# A nanobody against a Maricaulis Hpt domain-containing protein

The target, an Hpt domain-containing protein from Maricaulis: MSDWRSKPDLDDQIVSTLIAAVGSDAFVEMRGQFIDDLKNLRHAYKEEAGRGDTGSASQTAHALKGAAANIGLVRLSSLAAILEAGDTAAAVDLDTVFEAAVGCLEDAG

The starting nanobody, numbered sequentially along the chain: EVQLLESGGGLVQAGDSLRLSCAASGRTSRIYLMGWFRQAPGKEREFVAAINLIFGDTYYADSVKGRFTISRDNAKNTVYLQMNSLKPEDTAIYYCAATGSFNPPYFARGRDKLYWGQGTQVTVSS

This is the structural model for those sequences.
């Protein structure tokens, strides 16, 4: 099922694998930078989509999709894939899904 | 600080291959993206390729897709650019760049907040 609503916010196994690879201290530092970058990507997407720059918005959604997938934010990644494809109506859910994702990530580790 | 040292540039003929290396030293533990830019005479510096050092994702400019491959060796803090099927239009100074963020679009735009190497010349004769 590719419906983003059915996905969990976080895949704990991906986080555990990453911590094992880089170590707990490195993960905490990386997580902080990663959350900052996710916030910047969301902000950029909303600005680009809001002004009708669909090309830039799609590129930003692509980056958000990849970043989210890498750290196990499967629900956010699935929503970002829909935004990348140009379904900007799905953006109404972005802030809610995004904030749940960041909350899960801040609690991990 | 992070220091970047490029190597592997040179003069080759059209159709040849060449591999560039970029070794990173200094405070590299917070470097998450590395890649390559190039600047041809009379043109602006342009993005070529990037790699995420943690997750391995790669990104390419359209002009090099299918011909160039970026890769990494994290044990050596080194990234590589394998350049195949070289064309005279690939002639440029190639610069290694690095950043402490996970934002590929911002990296590709290239700006003062990136760490830069000094560059290595690649010349492709017809």
């Amino acid at each position: 099922m590719s419906d983003w609503r059915s996905k969990p916010d976080l895949d704990d196994q991906i986080v555990s694998t990453l911590i094992a690879a880089v170590g707990s201290d490195a993960f905490v530092e990386m997580r902080g930078q990663f959350i900052d970058d996710l916030k910047n990507l969301r902000h950029a997407y909303k600005e680009e989509a809001g002004r009708g720059d669909t090309g830039s918005a799609s590129q930003t959604a692509h980056a958000l999709k990849g970043a989210a997938a890498n750290i196990g934010l499967v629900r956010l990644s699935s929503l970002a894939a829909i935004l990348e494809a140009g379904d900007t109506a799905a953006a109404v859910d972005l802030d809610t899904v995004f904030e749940a994702a960041v909350g899960c990530l801040e609690d991990a580790g | 600080e992070v220091q970047l040292l490029e190597s592997g540039g040179g003069l080759v003929q059209a159709g040849d291959s060449l591999r560039l290396s970029c070794a990173a030293s200094g405070r590299t533990s917070r470097i998450y993206l590395m890649g390559w830019f190039r600047q041809a005479p009379g043109k602006e510096r342009e993005f070529v390729a990037a790699i995420n050092l943690i997750f391995g994702d790669t990104y390419y400019a359209d002009s090099v897709k299918g011909r160039f491959t970026i890769s990494r060796d994290n044990a050596k803090n080194t990234v590589y650019l394998q350049m195949n099927s070289l064309k005279p239009e690939d002639t440029a100074i190639y610069y290694c760049a690095a950043t402490g963020s996970f934002n590929p679009p911002y990296f590709a735009r290239g700006r003062d907040k990136l760490y830069w190497g000094q560059g290595t010349q690649v010349t492709v004769s017809s």

All structures and changes in binding described here were computed, and none was measured.

## CDR2 and neighbouring loops

Mutant 1 changed the nanobody's Y to F at position 32, F to P at 55 and S to N at 101. Its predicted affinity was much lower than that of the incumbent, the best design so far. Y32 in CDR1 had rested on the target's M30 and Q33, F55 in CDR2 had lain against target L18 and N70, and S101 in CDR3 had grazed target Q33 and D37. The mutant could not be placed reliably. Proline removes an aromatic ring and constrains the backbone, making it a plausible but unproven culprit.

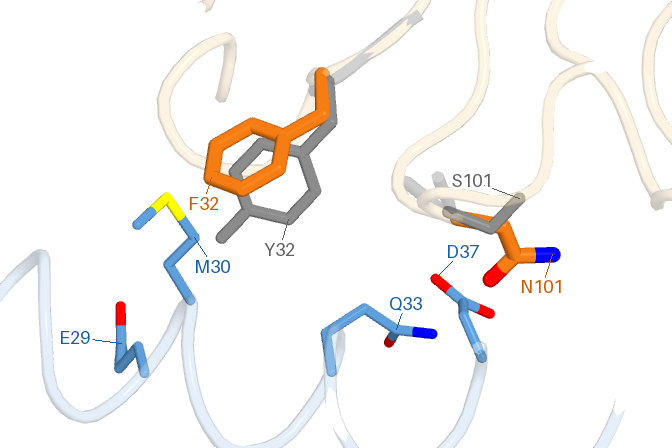
Y to F at 32 and S to N at 101, overlaid on the earlier pose near target E29, M30, Q33 and D37, with old side chains gray, new ones orange and target residues blue. The close-ups each come from a single predicted structure, whose polar contacts are dashed; the discussion ignores those that don't recur across predictions.

Mutant 2, D to N at position 57, was expected to be a far weaker binder. D57 in CDR2 had hydrogen-bonded to the target's N70, and with asparagine no dependable complex emerged. The two side chains are nearly the same size, so the carboxylate's charge or stronger hydrogen-bond acceptance probably mattered.

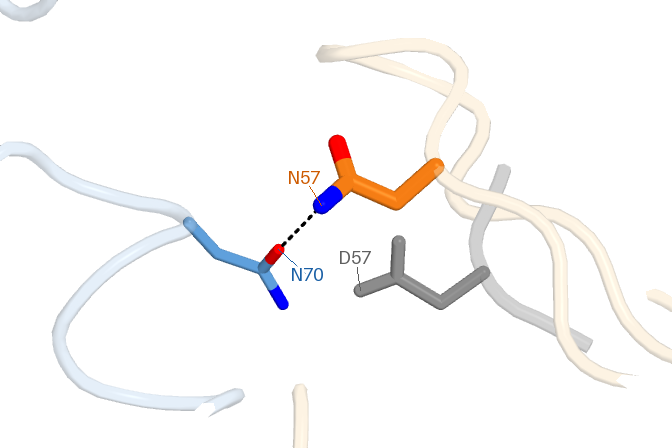
D to N at 57, beside target N70.

Mutant 3 combined F to S at position 55, S to R at 101 and N to D at 103. Predicted affinity decreased sharply, and the binding mode became uncertain. Serine lacked the ring that had met target L18, while CDR3 gained charges near target D37 and at N103's contact with the hydrophobic target L41. Any of these could have been responsible.

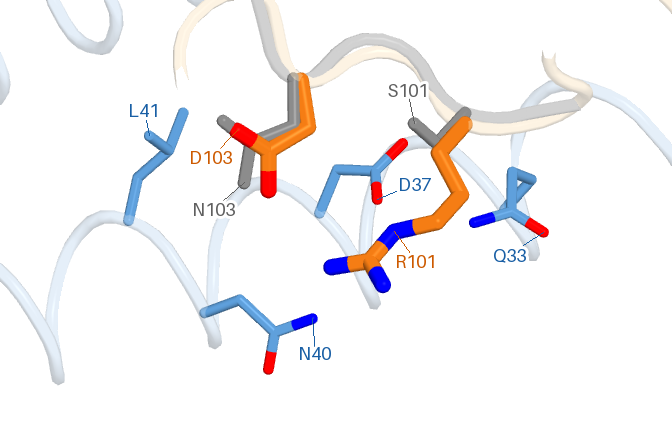
N to D at 103 and S to R at 101, overlaid on the earlier pose near target Q33, D37, N40 and L41.

## CDR3 along the target's helices

With F to A at position 102, mutant 4 had a much lower predicted affinity. F102 had nestled among the target's M30, Q33, F34 and D37, with a backbone hydrogen bond to D37. Alanine keeps the backbone groups, yet gave no trustworthy pose, which suggested that the ring anchored the loop.

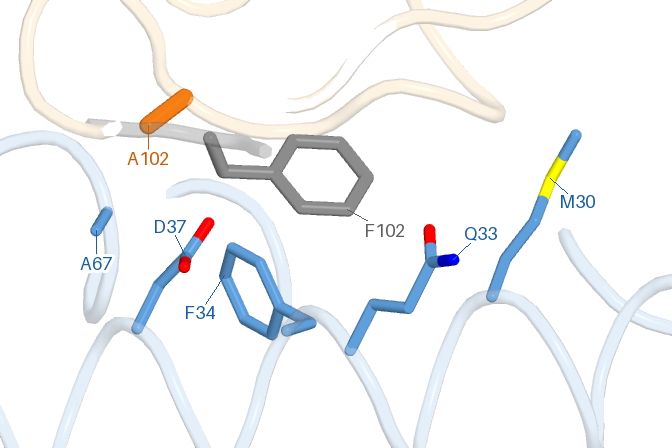
F to A at 102, with target M30, Q33, F34, D37 and A67.

Mutant 5 replaced P with Y at position 105, and predicted affinity was essentially unchanged. Proline had sat against target A63, whereas tyrosine hydrogen-bonded to target E48. The nanobody's S101 also gained a hydrogen bond to target D37, and its R30, already in a salt bridge with target E29, settled against that residue. These gains may only have offset the lost proline contact, and the incumbent stayed.

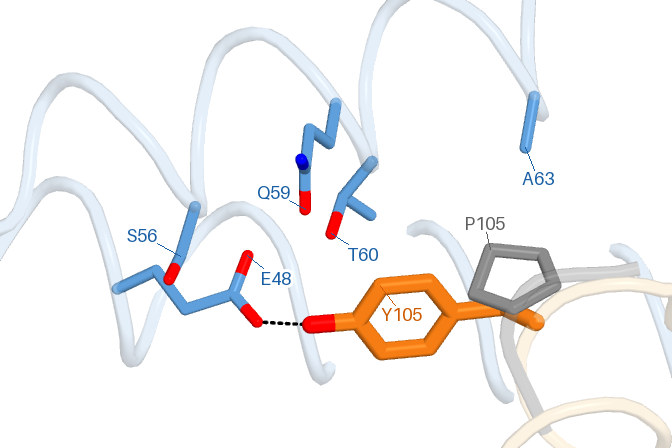
P to Y at 105, with target E48, S56, Q59, T60 and A63.

Changing F to Q at position 102 made mutant 6 a far weaker binder in the prediction, with no clear placement on the target. Glutamine reaches further than alanine, but its polar amide presumably could not replace a flat, nonpolar ring against target M30 and F34.

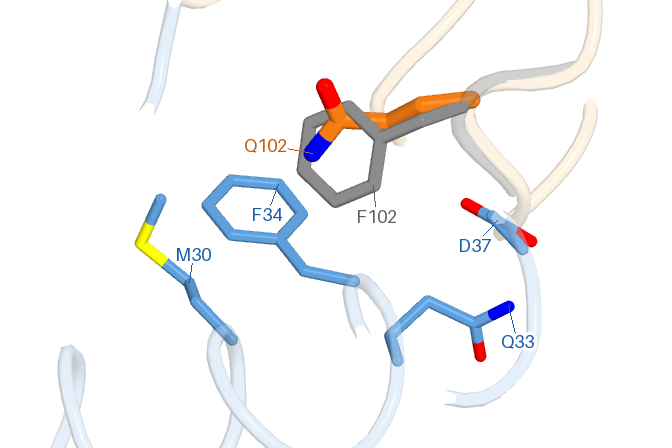
F to Q at 102, with target M30, Q33, F34 and D37.

Mutant 7 carried N to D at position 52, G to W at 100 and P to K at 104. Predicted affinity fell steeply. The original residues had only brushed the target's N70, Q33 and A63, respectively, so lost contacts hardly explained why the complex became uncertain. Replacing both a glycine and a proline may have reshaped CDR3.

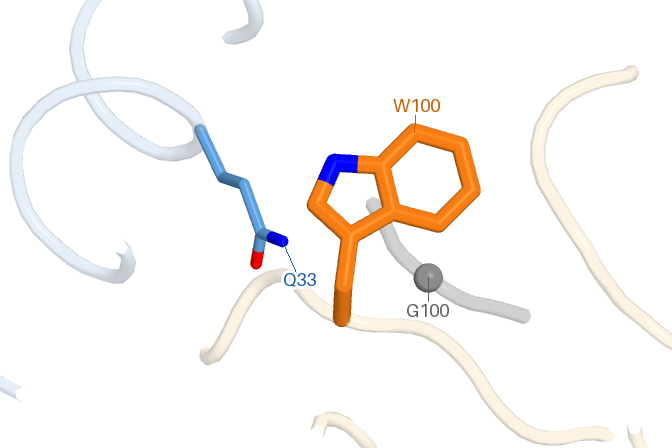
G to W at 100, near target Q33.

In mutant 8, G became H at position 100, S became Y at 101 and Y became N at 106. It was expected to bind much more weakly. Again the old contacts were light: G100 with target Q33, S101 with Q33 and D37, and Y106 with N40 and A44. No reliable structure was obtained, so crowding beside the nanobody's F102 was only a guess.

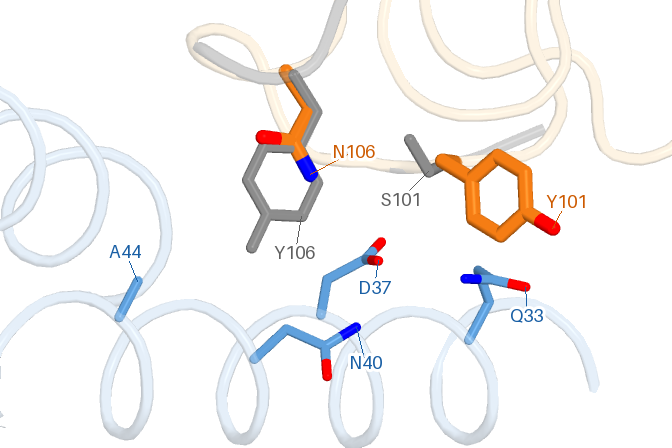
S to Y at 101 and Y to N at 106, overlaid on the earlier pose near target Q33, D37, N40 and A44.

For mutant 9, with F to S at position 55, F to L at 102 and N to E at 103, predicted affinity was far lower. It gave up the rings facing target L18 and F34, added an acid where N103 had met target L41, and could not be docked with confidence. Leucine's own effect could not be separated from the rest.

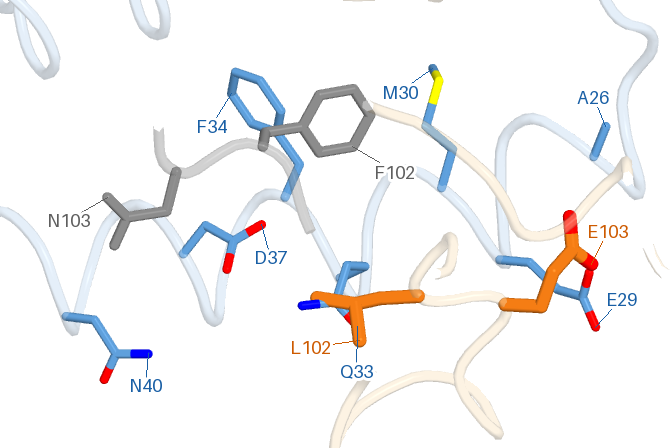
F to L at 102 and N to E at 103, overlaid on the earlier pose near target A26, E29, M30, Q33, F34, D37 and N40.

Mutant 10 brought together Y to K at position 32, G to I at 100 and S to Y at 101. A large decrease in affinity was predicted, and the pose was unresolved. Lysine may have been a poor substitute for the ring lying on target M30, though the larger residues near target Q33 and D37 could also have contributed.

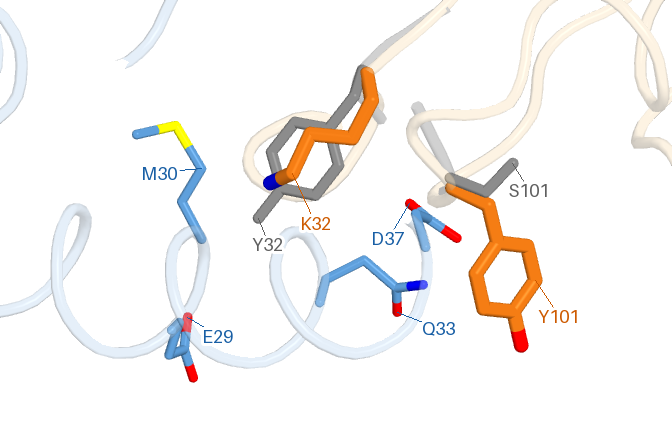
Y to K at 32 and S to Y at 101, overlaid on the earlier pose near target E29, M30, Q33 and D37.

## CDR3 near the target's N40 and E48

Mutant 11, Y to S at position 106, had a higher predicted affinity and became the incumbent. Tyrosine had skimmed target N40 and A44, and serine made no lasting contact. The nanobody's R30 settled against target E29, but it had also done so in mutant 5 without a net gain. The contacts did not explain this result.

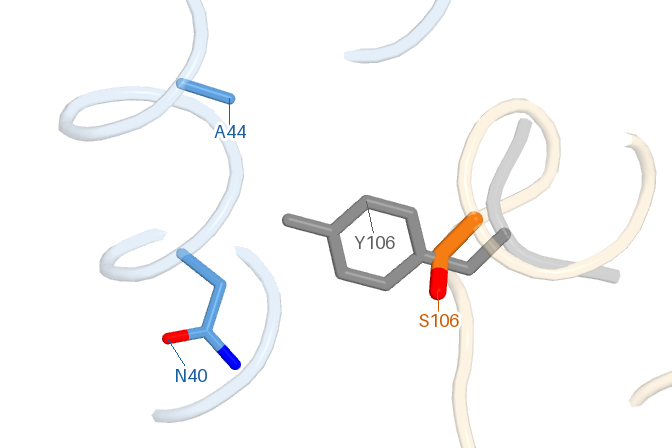
Y to S at 106, near target N40 and A44.

Mutant 12 added T to A at position 99, P to L at 105 and S to F at 106. Predicted affinity increased greatly, and it took over as incumbent. Position 99 made no steady target contact before or after. At 105, proline's contacts with target L41 and A63 gave way to leucine against T60, while F106 now lay against target N40. The nanobody's R109 gained a salt bridge to target E48, and F102 lost its packing against D37 but kept the backbone hydrogen bond. The loop appeared to have reseated, with nonpolar side chains covering the helical surface, though no single change could be credited.

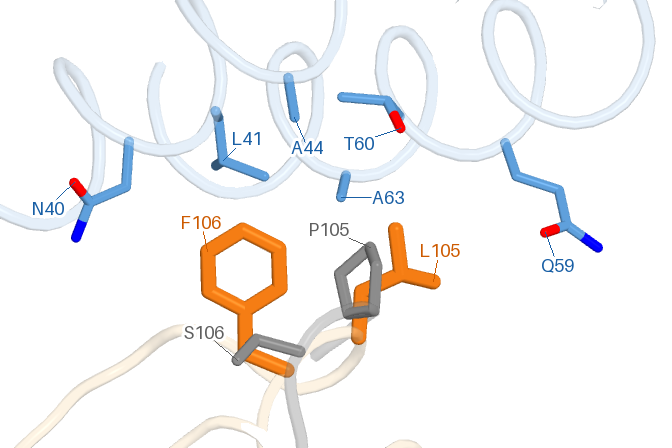
P to L at 105 and S to F at 106, with target N40, L41, A44, Q59, T60 and A63.

Mutant 13 introduced Y to A at position 32, F to N at 102 and F to L at 106, and was expected to be a much weaker binder. It stripped away the rings against target M30, Q33, F34 and N40, leaving no credible pose. Given mutants 4 and 6, the change at 102 might have been enough alone.

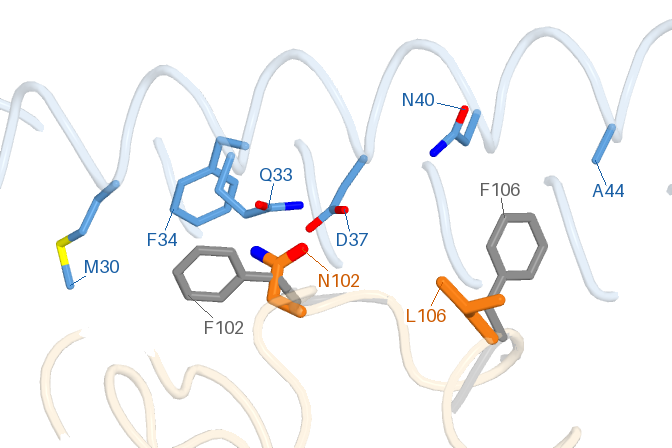
F to N at 102 and F to L at 106, overlaid on the earlier pose near target M30, Q33, F34, D37, N40 and A44.

With I to R at position 54, F to L at 102 and R to Y at 109, mutant 14 showed a steep drop in predicted affinity. I54 in CDR2 had made a hydrophobic contact with target M30, and R109 had paired with target E48 and hydrogen-bonded to Q59. Placement was unreliable, plausibly because the changes put a charge against M30, removed one opposite E48 and took away the ring at 102.

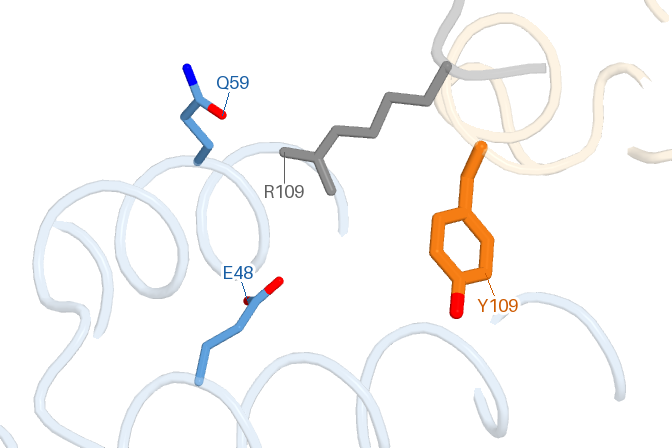
R to Y at 109, overlaid on the earlier pose near target E48 and Q59.

Mutant 15 changed F to A at position 55, G to N at 100, near target Q33, and R to E at 109. Its predicted affinity was far lower, and no convincing complex formed. Glutamate would be expected to repel target E48, and alanine could hardly cover target L18 and N70, but neither effect was isolated.

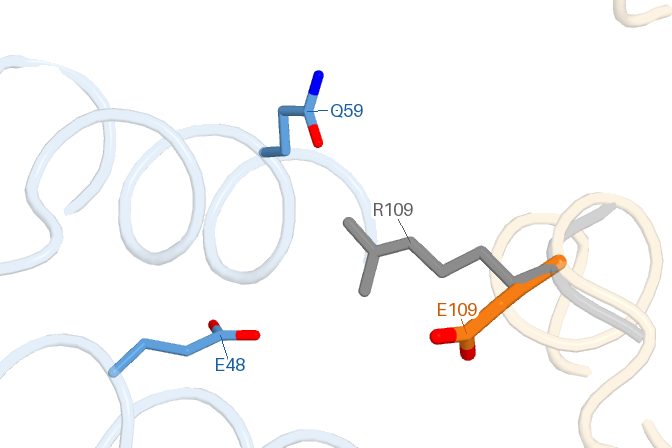
R to E at 109, overlaid on the earlier pose near target E48 and Q59.

## Contacts across the three loops

Mutant 16 combined R to S at position 30, G to R at 100 and D to I at 112. It was expected to be a stronger binder and became the incumbent. Serine in CDR1 gave up the salt bridge and only grazed target E29. R100 touched target Q33 as lightly as glycine had, and position 112 remained without steady contact. Meanwhile, the nanobody's S101 gained a hydrogen bond to target D37, and N103 moved against the same residue. That closer fit may have helped, although its cause was unclear. The result also showed that position 100 could accommodate a large side chain.

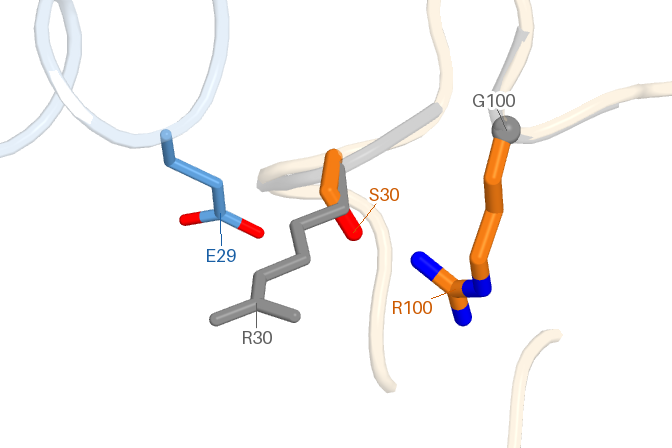
R to S at 30 and G to R at 100, with target E29.

Mutant 17 changed F to Q at position 55, and predicted affinity decreased. Glutamine still lay against target L18 and N70 and added a hydrogen bond to the backbone of N70, but the nanobody's R109 lost its salt bridge with target E48. The new bond apparently did not make up for that and for a less hydrophobic partner for L18.

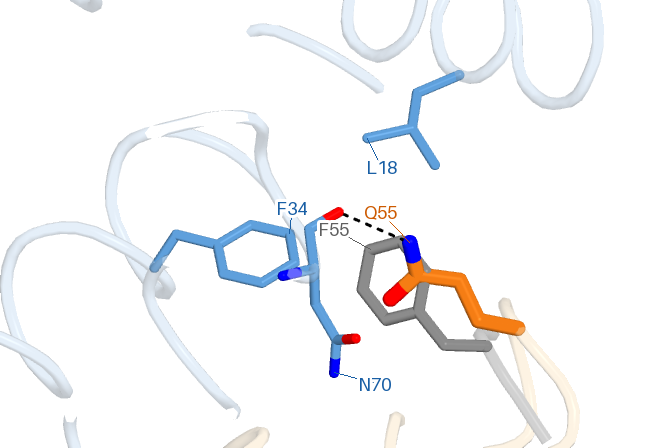
F to Q at 55, with target L18, F34 and N70.

Mutant 18 carried Y to L at position 32, N to D at 103 and L to F at 105. Predicted affinity was much lower, with no dependable pose. Y32 had covered target M30 and Q33, N103 had met D37 and L41, and L105 had by then lain against both T60 and A63. An aspartate beside target D37 suggested repulsion, though either change in shape could have hurt too.

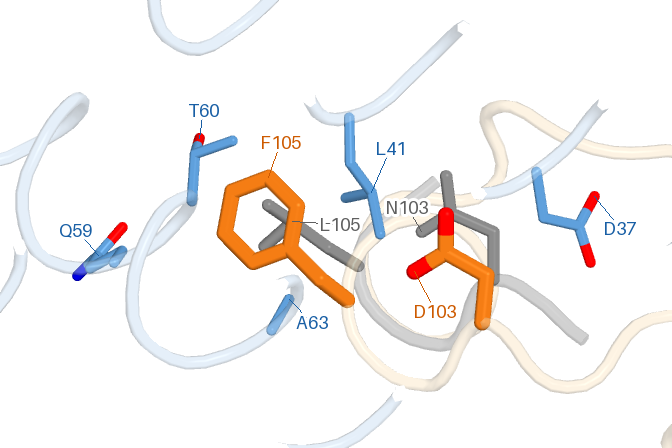
L to F at 105 and N to D at 103, with target D37, L41, Q59, T60 and A63.

## The interface as a whole

Mutant 16 was the best design overall, with a confidently modelled interface and a far higher predicted affinity than the start. It carried R to S at position 30, T to A at 99, G to R at 100, P to L at 105, Y to F at 106 and D to I at 112.

Its sequence: EVQLLESGGGLVQAGDSLRLSCAASGRTSSIYLMGWFRQAPGKEREFVAAINLIFGDTYYADSVKGRFTISRDNAKNTVYLQMNSLKPEDTAIYYCAAARSFNPLFFARGRIKLYWGQGTQVTVSS

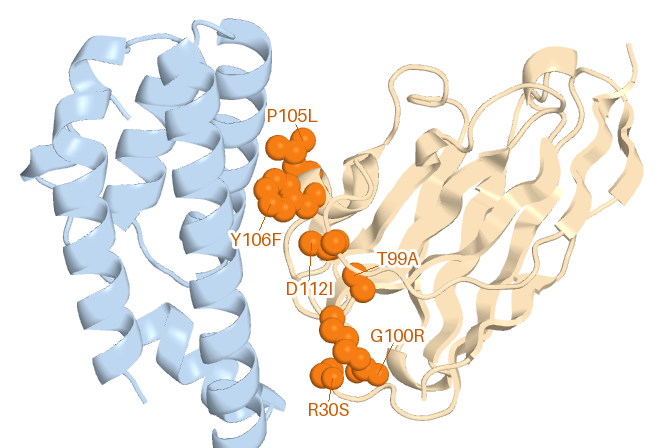
The final complex, with the target pale blue, the nanobody pale orange and side chains that differ from the start as orange spheres.

The predictions favored, most clearly, a binder with phenylalanine at 102 against the target's M30, Q33 and F34, aspartate at 57 to hydrogen-bond to target N70, and phenylalanine at 55 against target L18. Single changes supported each of these.

Evidence elsewhere came mostly from combined changes. The favored design kept Y32 and a hydrophobic I54 against target M30, and the small, neutral, polar S101 and N103 beside target D37. It placed nonpolar L105 on target T60 and A63, F106 on target N40 and A44, and a positive R109 opposite target E48 and Q59. The salt bridge to target E29 appeared dispensable.

The predictions argued against small or polar replacements at 55 and 102 and against neutralizing D57. More tentatively, they disfavored losing the tyrosine at 32, adding bulk at 101, and putting acids at 103 or 109, where they would face the target's own carboxylates.